How can a small protein grip a surface crowded with arginines? Their long, charged side chains are comfortable in water, so a binder has to repay the cost of covering them. That is the problem at this site on the protein component of ribonuclease P from Actinomycetota, part of the enzyme that trims precursor tRNAs.

The target sequence is: MSDAASGATASVSACGLGPDAPSSRLVVARAVAASPRRAAPYTSLRRSSDIGMVRRIGIRRRVGGITTFVATGEPGLPRVAFVAGRAAGSAVRRNRAKRRMREAVRRAPLREGYDYVVTADGSVSEAPFATVVAWVQAALAEE

The starting design is a 63-residue minibinder: MSEHEALKEFLREDFGITDPEDQDEELREFLEKSSFTEPSEEMLDAFFIFWLKNYADYDGDEQ

Co-folded model of the target and the binder:
């Protein structure tokens, strides 16, 4: 009895006659399942060591209640981390500040190949949203 | 200067956190949990990482 996974891992069993074959027209139509708004302009900067390096070597800018650190990173989409410490308030207010920073950054010109850390103080959860957007755009401006 | 004062200066200079009560709040847990006894770049890096892990808006480590 030759079993062995050949079909399983290689999708073989679908194997012989080409059920795996591109003849899966229905499957192509189902590719729509990948249509969520995943076209975000950036990805998450996830490793704490990478975030620490951005703080250490990155260019710091501060405008209003927003501080940014910007450094070169891996080729590809920019990576961003959002931080709201205790100065930003209670857990509810910190979550609000991070959401406001995320929305503001969606309107800012992020550069490919760069890593960003964006932090907020307590004013970010209280200020008018347009003010937060202006702070973020200014803090991320190249000049 | 003490590690406490160095961390407050770091918060002011790097993050614009100038309110003493806010500074103290950002530091209390770190200093209670850390074993640093004098200021150093290693301390500042450790503080920043601690702060990020507790307050950063990222999906967390998969490992």
């Amino acid at each position: 009895m030759s079993d062995a996974a050949s079909g399983a891992t290689a999708s073989v069993s679908a194997c012989g006659l080409g059920p795996d074959a591109p003849s899966s027209r229905l499957v192509v139509a189902r590719a729509v399942a990948a249509s969520p708004r995943r076209a975000a302009p950036y990805t998450s900067l996830r490793r704490s060591s990478d975030i620490g390096m951005v703080r250490r070597i990155g260019i710091r800018r501060r405008v209003g209640g927003i501080t940014t650190f910007v450094a070169t990173g891996e080729p590809g989409l920019p990576r961003v981390a959002f931080v709201a410490g205790r100065a930003a308030g209670s857990a509810v207010r910190r979550n609000r500040a991070k959401r406001r920073m995320r929305e503001a950054v969606r309107r800012a010109p992020l550069r490919e190949g760069y890593d960003y850390v964006v932090t907020a103080d307590g004013s970010v959860s209280e200020a008018p949203f347009a003010t937060v957007v202006a702070w973020v755009q200014a803090a991320l401006a190249e000049e | 200067m003490s590690e406490h004062e160095a961390l407050k200066e770091f918060l002011r200079e790097d993050f614009g956190i100038t309110d003493p009560e806010d500074q103290d709040e950002e530091l209390r847990e770190f200093l209670e949990k850390s074993s640093f006894t004098e200021p150093s770049e290693e301390m500042l890096d450790a503080f920043f990482i601690f702060w990020l892990k507790n307050y950063a808006d990222y999906d967390g480590d998969e490992q």

All structures and binding outcomes here come from computation, and none from measurement. Each round applies a few swaps to the incumbent, the best binder so far, and compares the variant with it.

## Round 1: E41F, D45E, K53N

These swaps fall in the binder's third helix. Glu41 forms a salt bridge with target Arg56, Asp45 bridges target Arg55 and Arg56, and Lys53 rests against target Ser48. Predicted binding is far weaker, and the starting design stays. The variant has no reliable placement on the target. Removing one carboxylate and lengthening another may spoil the charge pairing.

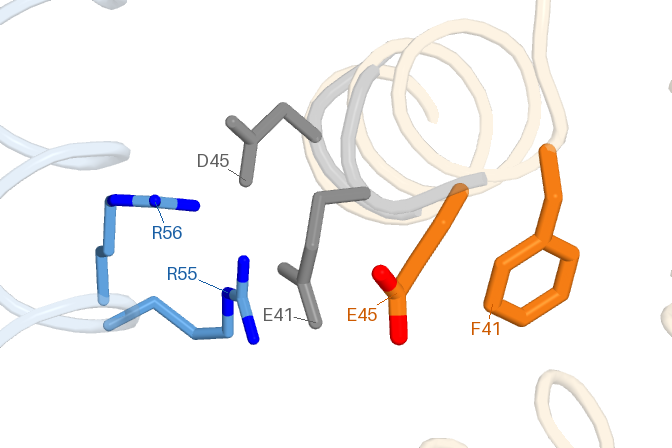
D45E and E41F are overlaid on the earlier pose near target Arg55 and Arg56, with old side chains gray, new ones orange and target residues blue. Only one of the repeated predictions is pictured each time, with dashes for its possible hydrogen bonds; only those that persist from model to model count as bonds in the text.

## Round 2: I17L, L52D, K53P

Binder Ile17, in a loop, touches target Ala87. On the third helix, Leu52 covers target Ile51 and Val83, while Lys53 meets target Ser48. The calculation strongly disfavors the variant and finds no dependable pose. Burying aspartate against hydrocarbon is costly, and proline disrupts helices, so either could be responsible.

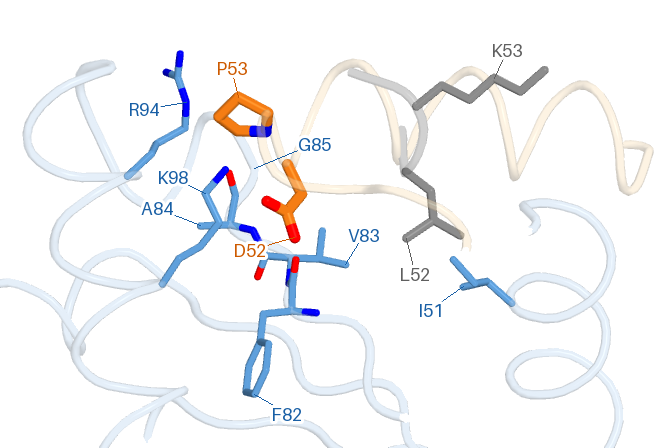
L52D and K53P are superimposed on the earlier pose, with target Ile51, Val83 and Lys98.

## Round 3: E29Y, Y55I

Glu29, in the binder's second helix, has no lasting partner, whereas its loop residue Tyr55 lies against target Arg86. The modelled interaction gets weaker. Because the new pose is uncertain, contacts cannot explain why, though a beta-branched isoleucine might strain the loop.

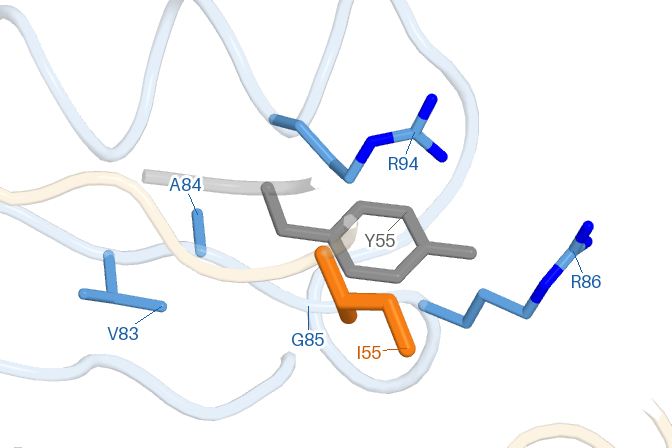
Y55I is laid onto the earlier pose beside target Gly85 and Arg86.

## Round 4: D14N, E32S, E62D

Asp14, in the binder's first helix, pairs with target Arg55 and Arg60. Second-helix Glu32 makes no steady contact, and Glu62 in the tail grazes target Arg46. Predicted binding is stronger, and this variant becomes the incumbent.

Asn14 makes a backbone hydrogen bond with target Thr67 and leans on target Phe69, while Ser32 stays unengaged. Asp62 hydrogen-bonds to the backbone and side chain of target Ser48, and binder Glu26 gains a salt bridge to target Arg86. The new contacts may outweigh the lost charge pairs, but no swap can be credited alone.

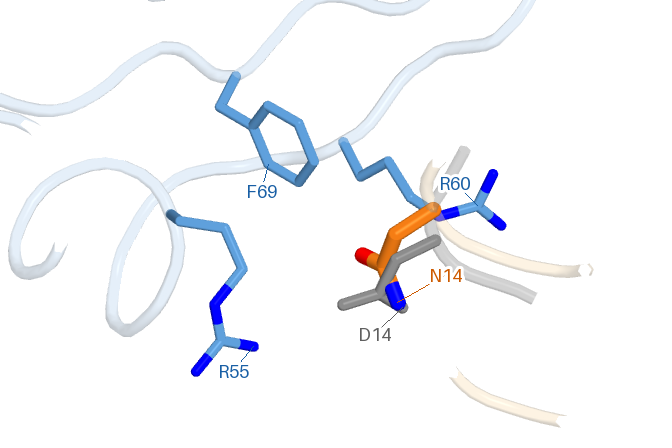
D14N is shown with target Arg55, Arg60 and Phe69.

## Round 5: I17F, E26S, Y55F

Binder Ile17 started out against target Ala87. Second-helix Glu26 pairs with target Arg86, which Tyr55 holds through packing and a backbone-to-backbone hydrogen bond. This combination is disfavored by the calculation. Phe55 preserves the tyrosine's contacts, but Phe17 and Ser26 find no partners. Binder Phe10 and Asn14 also leave target Arg55 and Phe69, respectively, so the first helix may sit less well despite some new packing nearby.

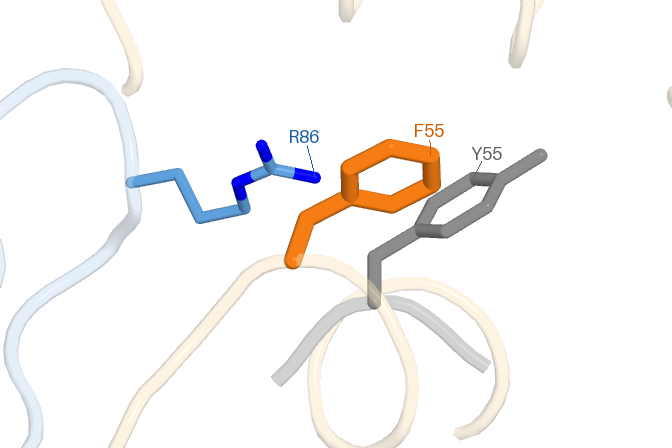
Y55F appears beside target Arg86, with the old binder laid onto the new pose.

## Round 6: F10W, E25D, D61E

The binder's first-helix Phe10 lies along target Arg55, and second-helix Glu25 has a backbone hydrogen bond with target Arg86. In the tail, Asp61 engages target Arg46 through backbone bonding, packing and charge. The result is weaker predicted binding. Trp10 and Asp25 disengage, Glu61 loses only the salt bridge, and binder Glu26 and Tyr55 loosen their hold on target Arg86. Even swaps within a chemical family change reach, which may matter here.

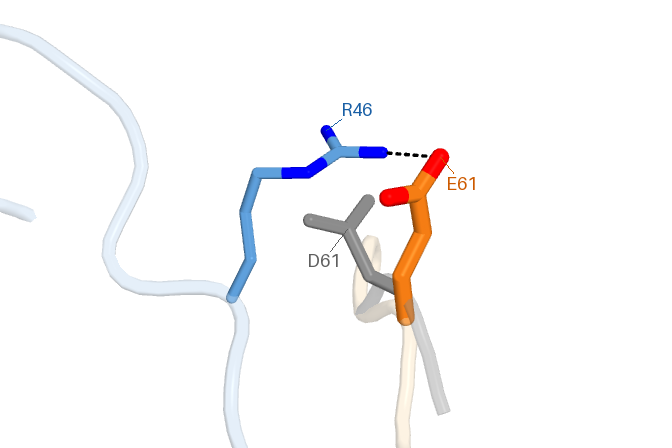
D61E is drawn next to target Arg46.

## Round 7: E13Q, M43F, Y55W

Binder Glu13, on the first helix, has a salt bridge and a backbone hydrogen bond with target Arg60. Third-helix Met43 has no regular partner, and Tyr55 holds target Arg86. The modelled interaction gets much weaker. Gln13 retains just the backbone bond, Phe43 adds no contact, and Trp55 copies the tyrosine's contacts. Binder Phe10 and Asn14 again lose their packing, suggesting a disturbed first helix.

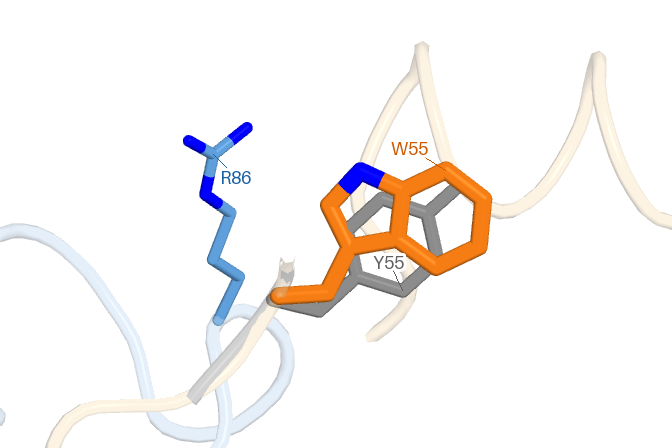
Y55W is shown alongside target Arg86.

## Round 8: F10D, E13T

Both swaps alter the binder's first helix, where Phe10 meets target Arg55 and Glu13 pairs with target Arg60. The calculation heavily disfavors them. Asp10 finds no stable partner, Thr13 only brushes target Arg60 and Arg62, and binder Tyr55 loses its backbone bond to target Arg86. A short acid apparently cannot stand in for a ring lying along an arginine.

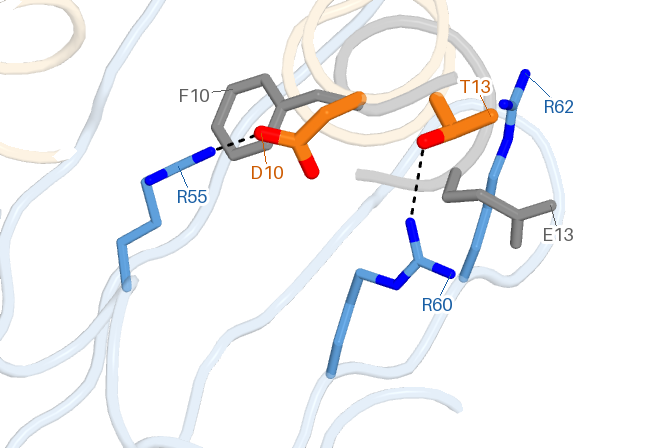
E13T and F10D appear with target Arg55, Arg60 and Arg62.

## Round 9: F48K, L52K, K53Q

On the binder's third helix, Phe48 covers target Ile51, Gly52 and Arg55. Leu52 sits against target Ser48, Ile51 and Val83, and Lys53 skims that serine. Predicted binding is much weaker, with no trustworthy pose. The lysines probably both sacrifice nonpolar packing and bring positive charge to an already positive surface.

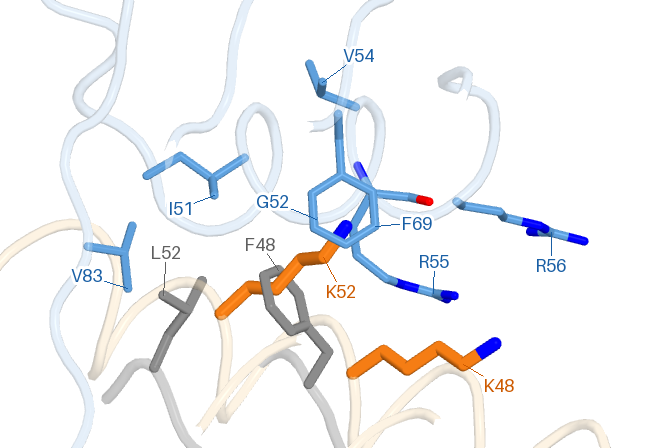
F48K and L52K are overlaid on the earlier pose near target Ile51, Arg55 and Val83.

## Round 10: F15L, E26I

Phe15, in the binder's first helix, lightly touches target Arg62 and Thr67, while Glu26 bridges to target Arg86. The modelled interaction gets stronger, making this the new incumbent. Leu15 only grazes target Arg62, Ile26 has no steady partner, and binder Glu13 loses its salt bridge to target Arg60. The contacts do not explain the gain, but they suggest that some salt bridges are expendable.

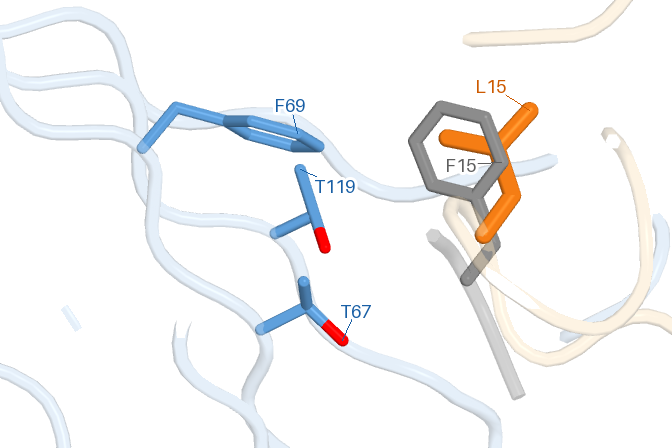
F15L is drawn with target Thr67, Phe69 and Thr119.

## Round 11: L44I, L52I, D57M

In the binder's third helix, Leu44 brushes target Arg55, and Leu52 covers target Ser48, Ile51 and Val83. Asp57, on the binder's strand, pairs backbones with target Ala84, lies against target Lys98 and Arg94, and forms a salt bridge with the latter. The variant is strongly disfavored by the calculation and cannot be placed with confidence. Lost charge at position 57 is a plausible cause, as is isoleucine's different shape in a closely packed helix.

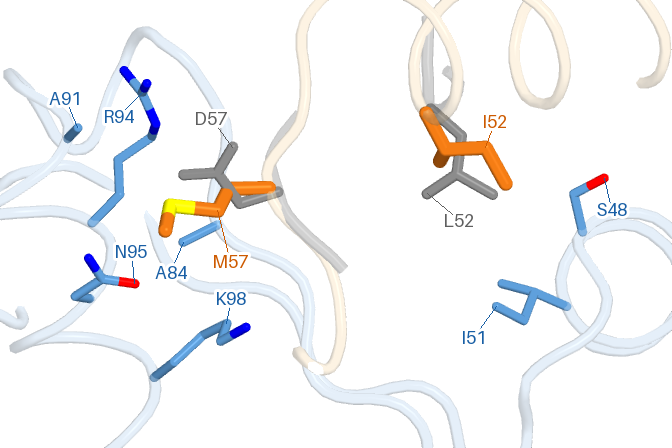
D57M and L52I are shown with target Ile51, Ala84, Arg94 and Lys98.

## Round 12: L15Y, W51H

Binder Leu15 just reaches target Arg62, and third-helix Trp51 lies over target Val83 and Gly85. Far weaker predicted binding follows. Tyr15 merely skims target Gly85 and Ala87, and His51 does the same at target Gly85 and Arg86. Backbone bonds to target Arg60 and Arg46 also disappear. The smaller, more polar histidine probably cannot cover the surface that tryptophan does.

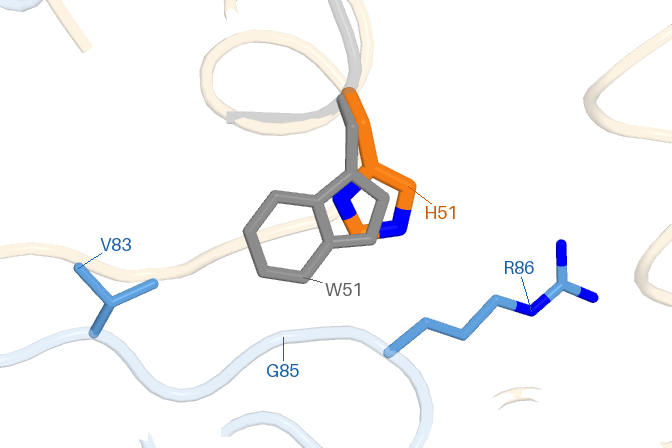
W51H appears beside target Val83, Gly85 and Arg86.

## Round 13: E13A, D45S, D59N

Binder Glu13 has a backbone bond with target Arg60, and Asp45 bridges target Arg55 and Arg56. Loop residue Asp59 bridges target Lys98 and Arg102 and has a backbone bond with target Arg46. The modelled interaction becomes far weaker, and no convincing pose emerges. Stripping these acids likely removes much of the attraction to the basic site.

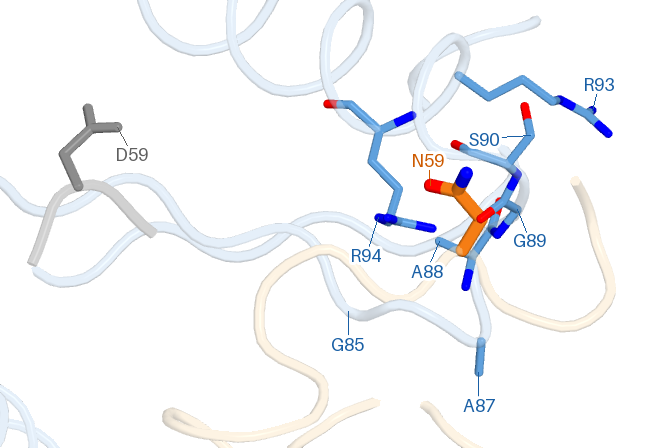
D59N is superimposed on the earlier pose, with target Ser90, Arg93 and Arg94.

## Round 14: F10M, I49Y, D62N

Binder Phe10 rests on target Arg55. Third-helix Ile49 touches target Ser48, to which binder Asp62 hydrogen-bonds. The calculation disfavors this set by a wide margin. Met10 keeps the arginine contact and Tyr49 reaches target Ser48 and Ser49, but Asn62 lets go. Neighboring tail contacts shift from target Arg46 toward Arg47 and Ser48, so a rearranged tail may contribute.

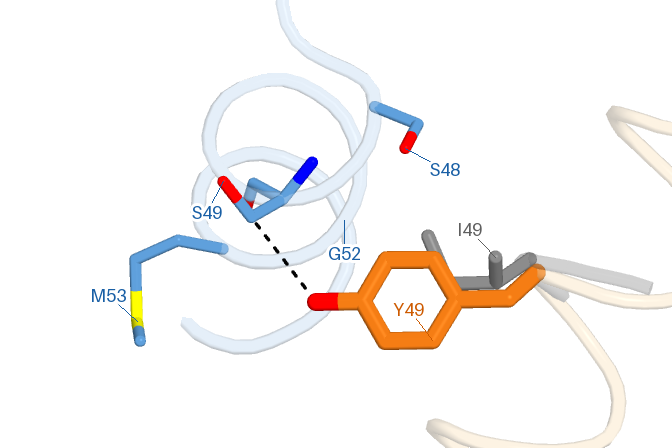
I49Y is drawn near target Ser48 and Ser49.

## Round 15: A56P, D62N

Ala56, on the binder's strand, lightly contacts target Val83 through Arg86, and Asp62 holds target Ser48. Predicted binding is again much weaker, with no reliable pose. Proline could distort the strand next to its backbone pairing. D62N recurs in a losing variant, which is suggestive, although it is never tested alone.

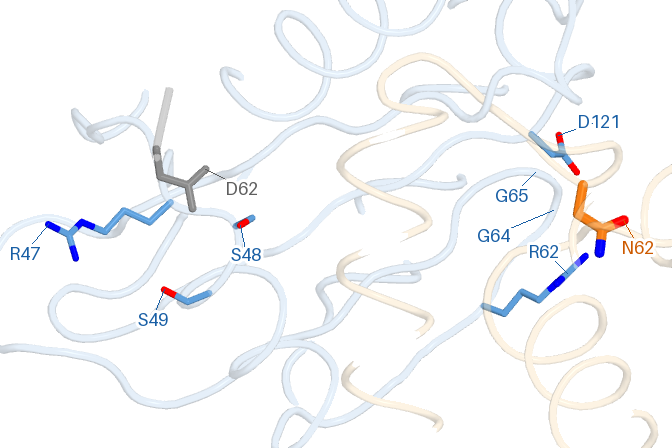
D62N is laid onto the earlier pose with target Arg47, Ser48 and Ser49.

## Round 16: R12E, L27I, Y55Q

The binder's first-helix Arg12 has a backbone hydrogen bond with target Arg62. Second-helix Leu27 has no lasting contact, and Tyr55 pairs backbones with target Arg86. The calculation favors the variant, which replaces the incumbent.

Glu12 and Gln55 keep those backbone bonds, and Ile27 remains unengaged. Binder Glu13 regains its salt bridge to target Arg60, and Ile17 settles against target Ala87. Reversing a positive charge near the target's arginines plausibly helps, though its share is not isolated.

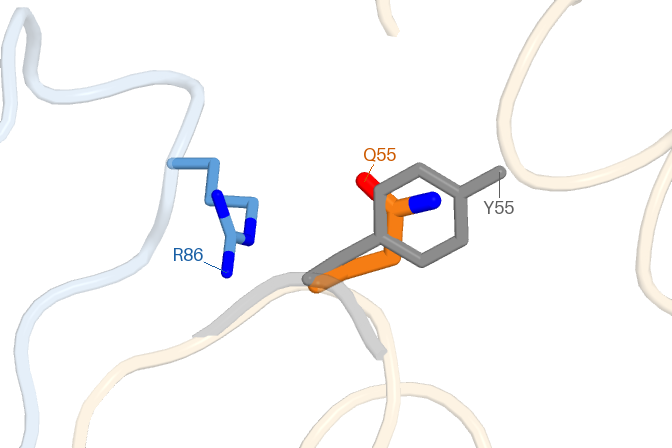
Y55Q is shown beside target Arg86.

## What the predictions favor

The round 16 variant is the best overall, with far stronger predicted binding than the start and a confidently modelled interface. It carries D14N, E32S and E62D from round 4, F15L and E26I from round 10, and R12E, L27I and Y55Q.

Its sequence is: MSEHEALKEFLEENLGITDPEDQDEIIREFLSKSSFTEPSEEMLDAFFIFWLKNQADYDGDDQ

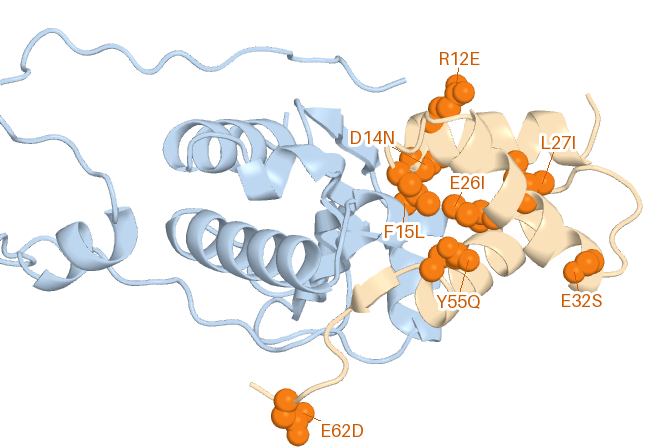
The final complex shows the target in pale blue and the binder in pale orange, with side chains that differ from the start as orange spheres.

The predictions favor a nonpolar center surrounded by well-placed acids, though the swaps always come in groups, so each position's needs are inferred. At the center, binder Phe48, Trp51 and Leu52 supply large hydrophobic side chains for the patch around target Ile51 and Val83, with binder Ile49 and Tyr58 alongside. Binder Phe10 lays a ring along target Arg55.

Around them, the calculation prefers carboxylates: binder Glu13 for target Arg60, Asp45 for target Arg55 and Arg56, Asp57 for target Arg94, and Asp59 for target Lys98 and Arg102. Neutral Asn14 suits the surface by target Arg60 and Phe69. Binder positions 55 and 57 bond to the target's backbone, and 55 can do so without an aromatic ring. Aspartate at binder position 62 accompanies every improvement, although it is not among the final design's main contacts.

The changes to avoid, by these predictions, are charged or smaller polar residues in the center, loss of the acids at binder positions 45, 57 and 59, and proline in the third helix or the strand. Not every salt bridge needs saving, since the favored design does without the one at binder position 26.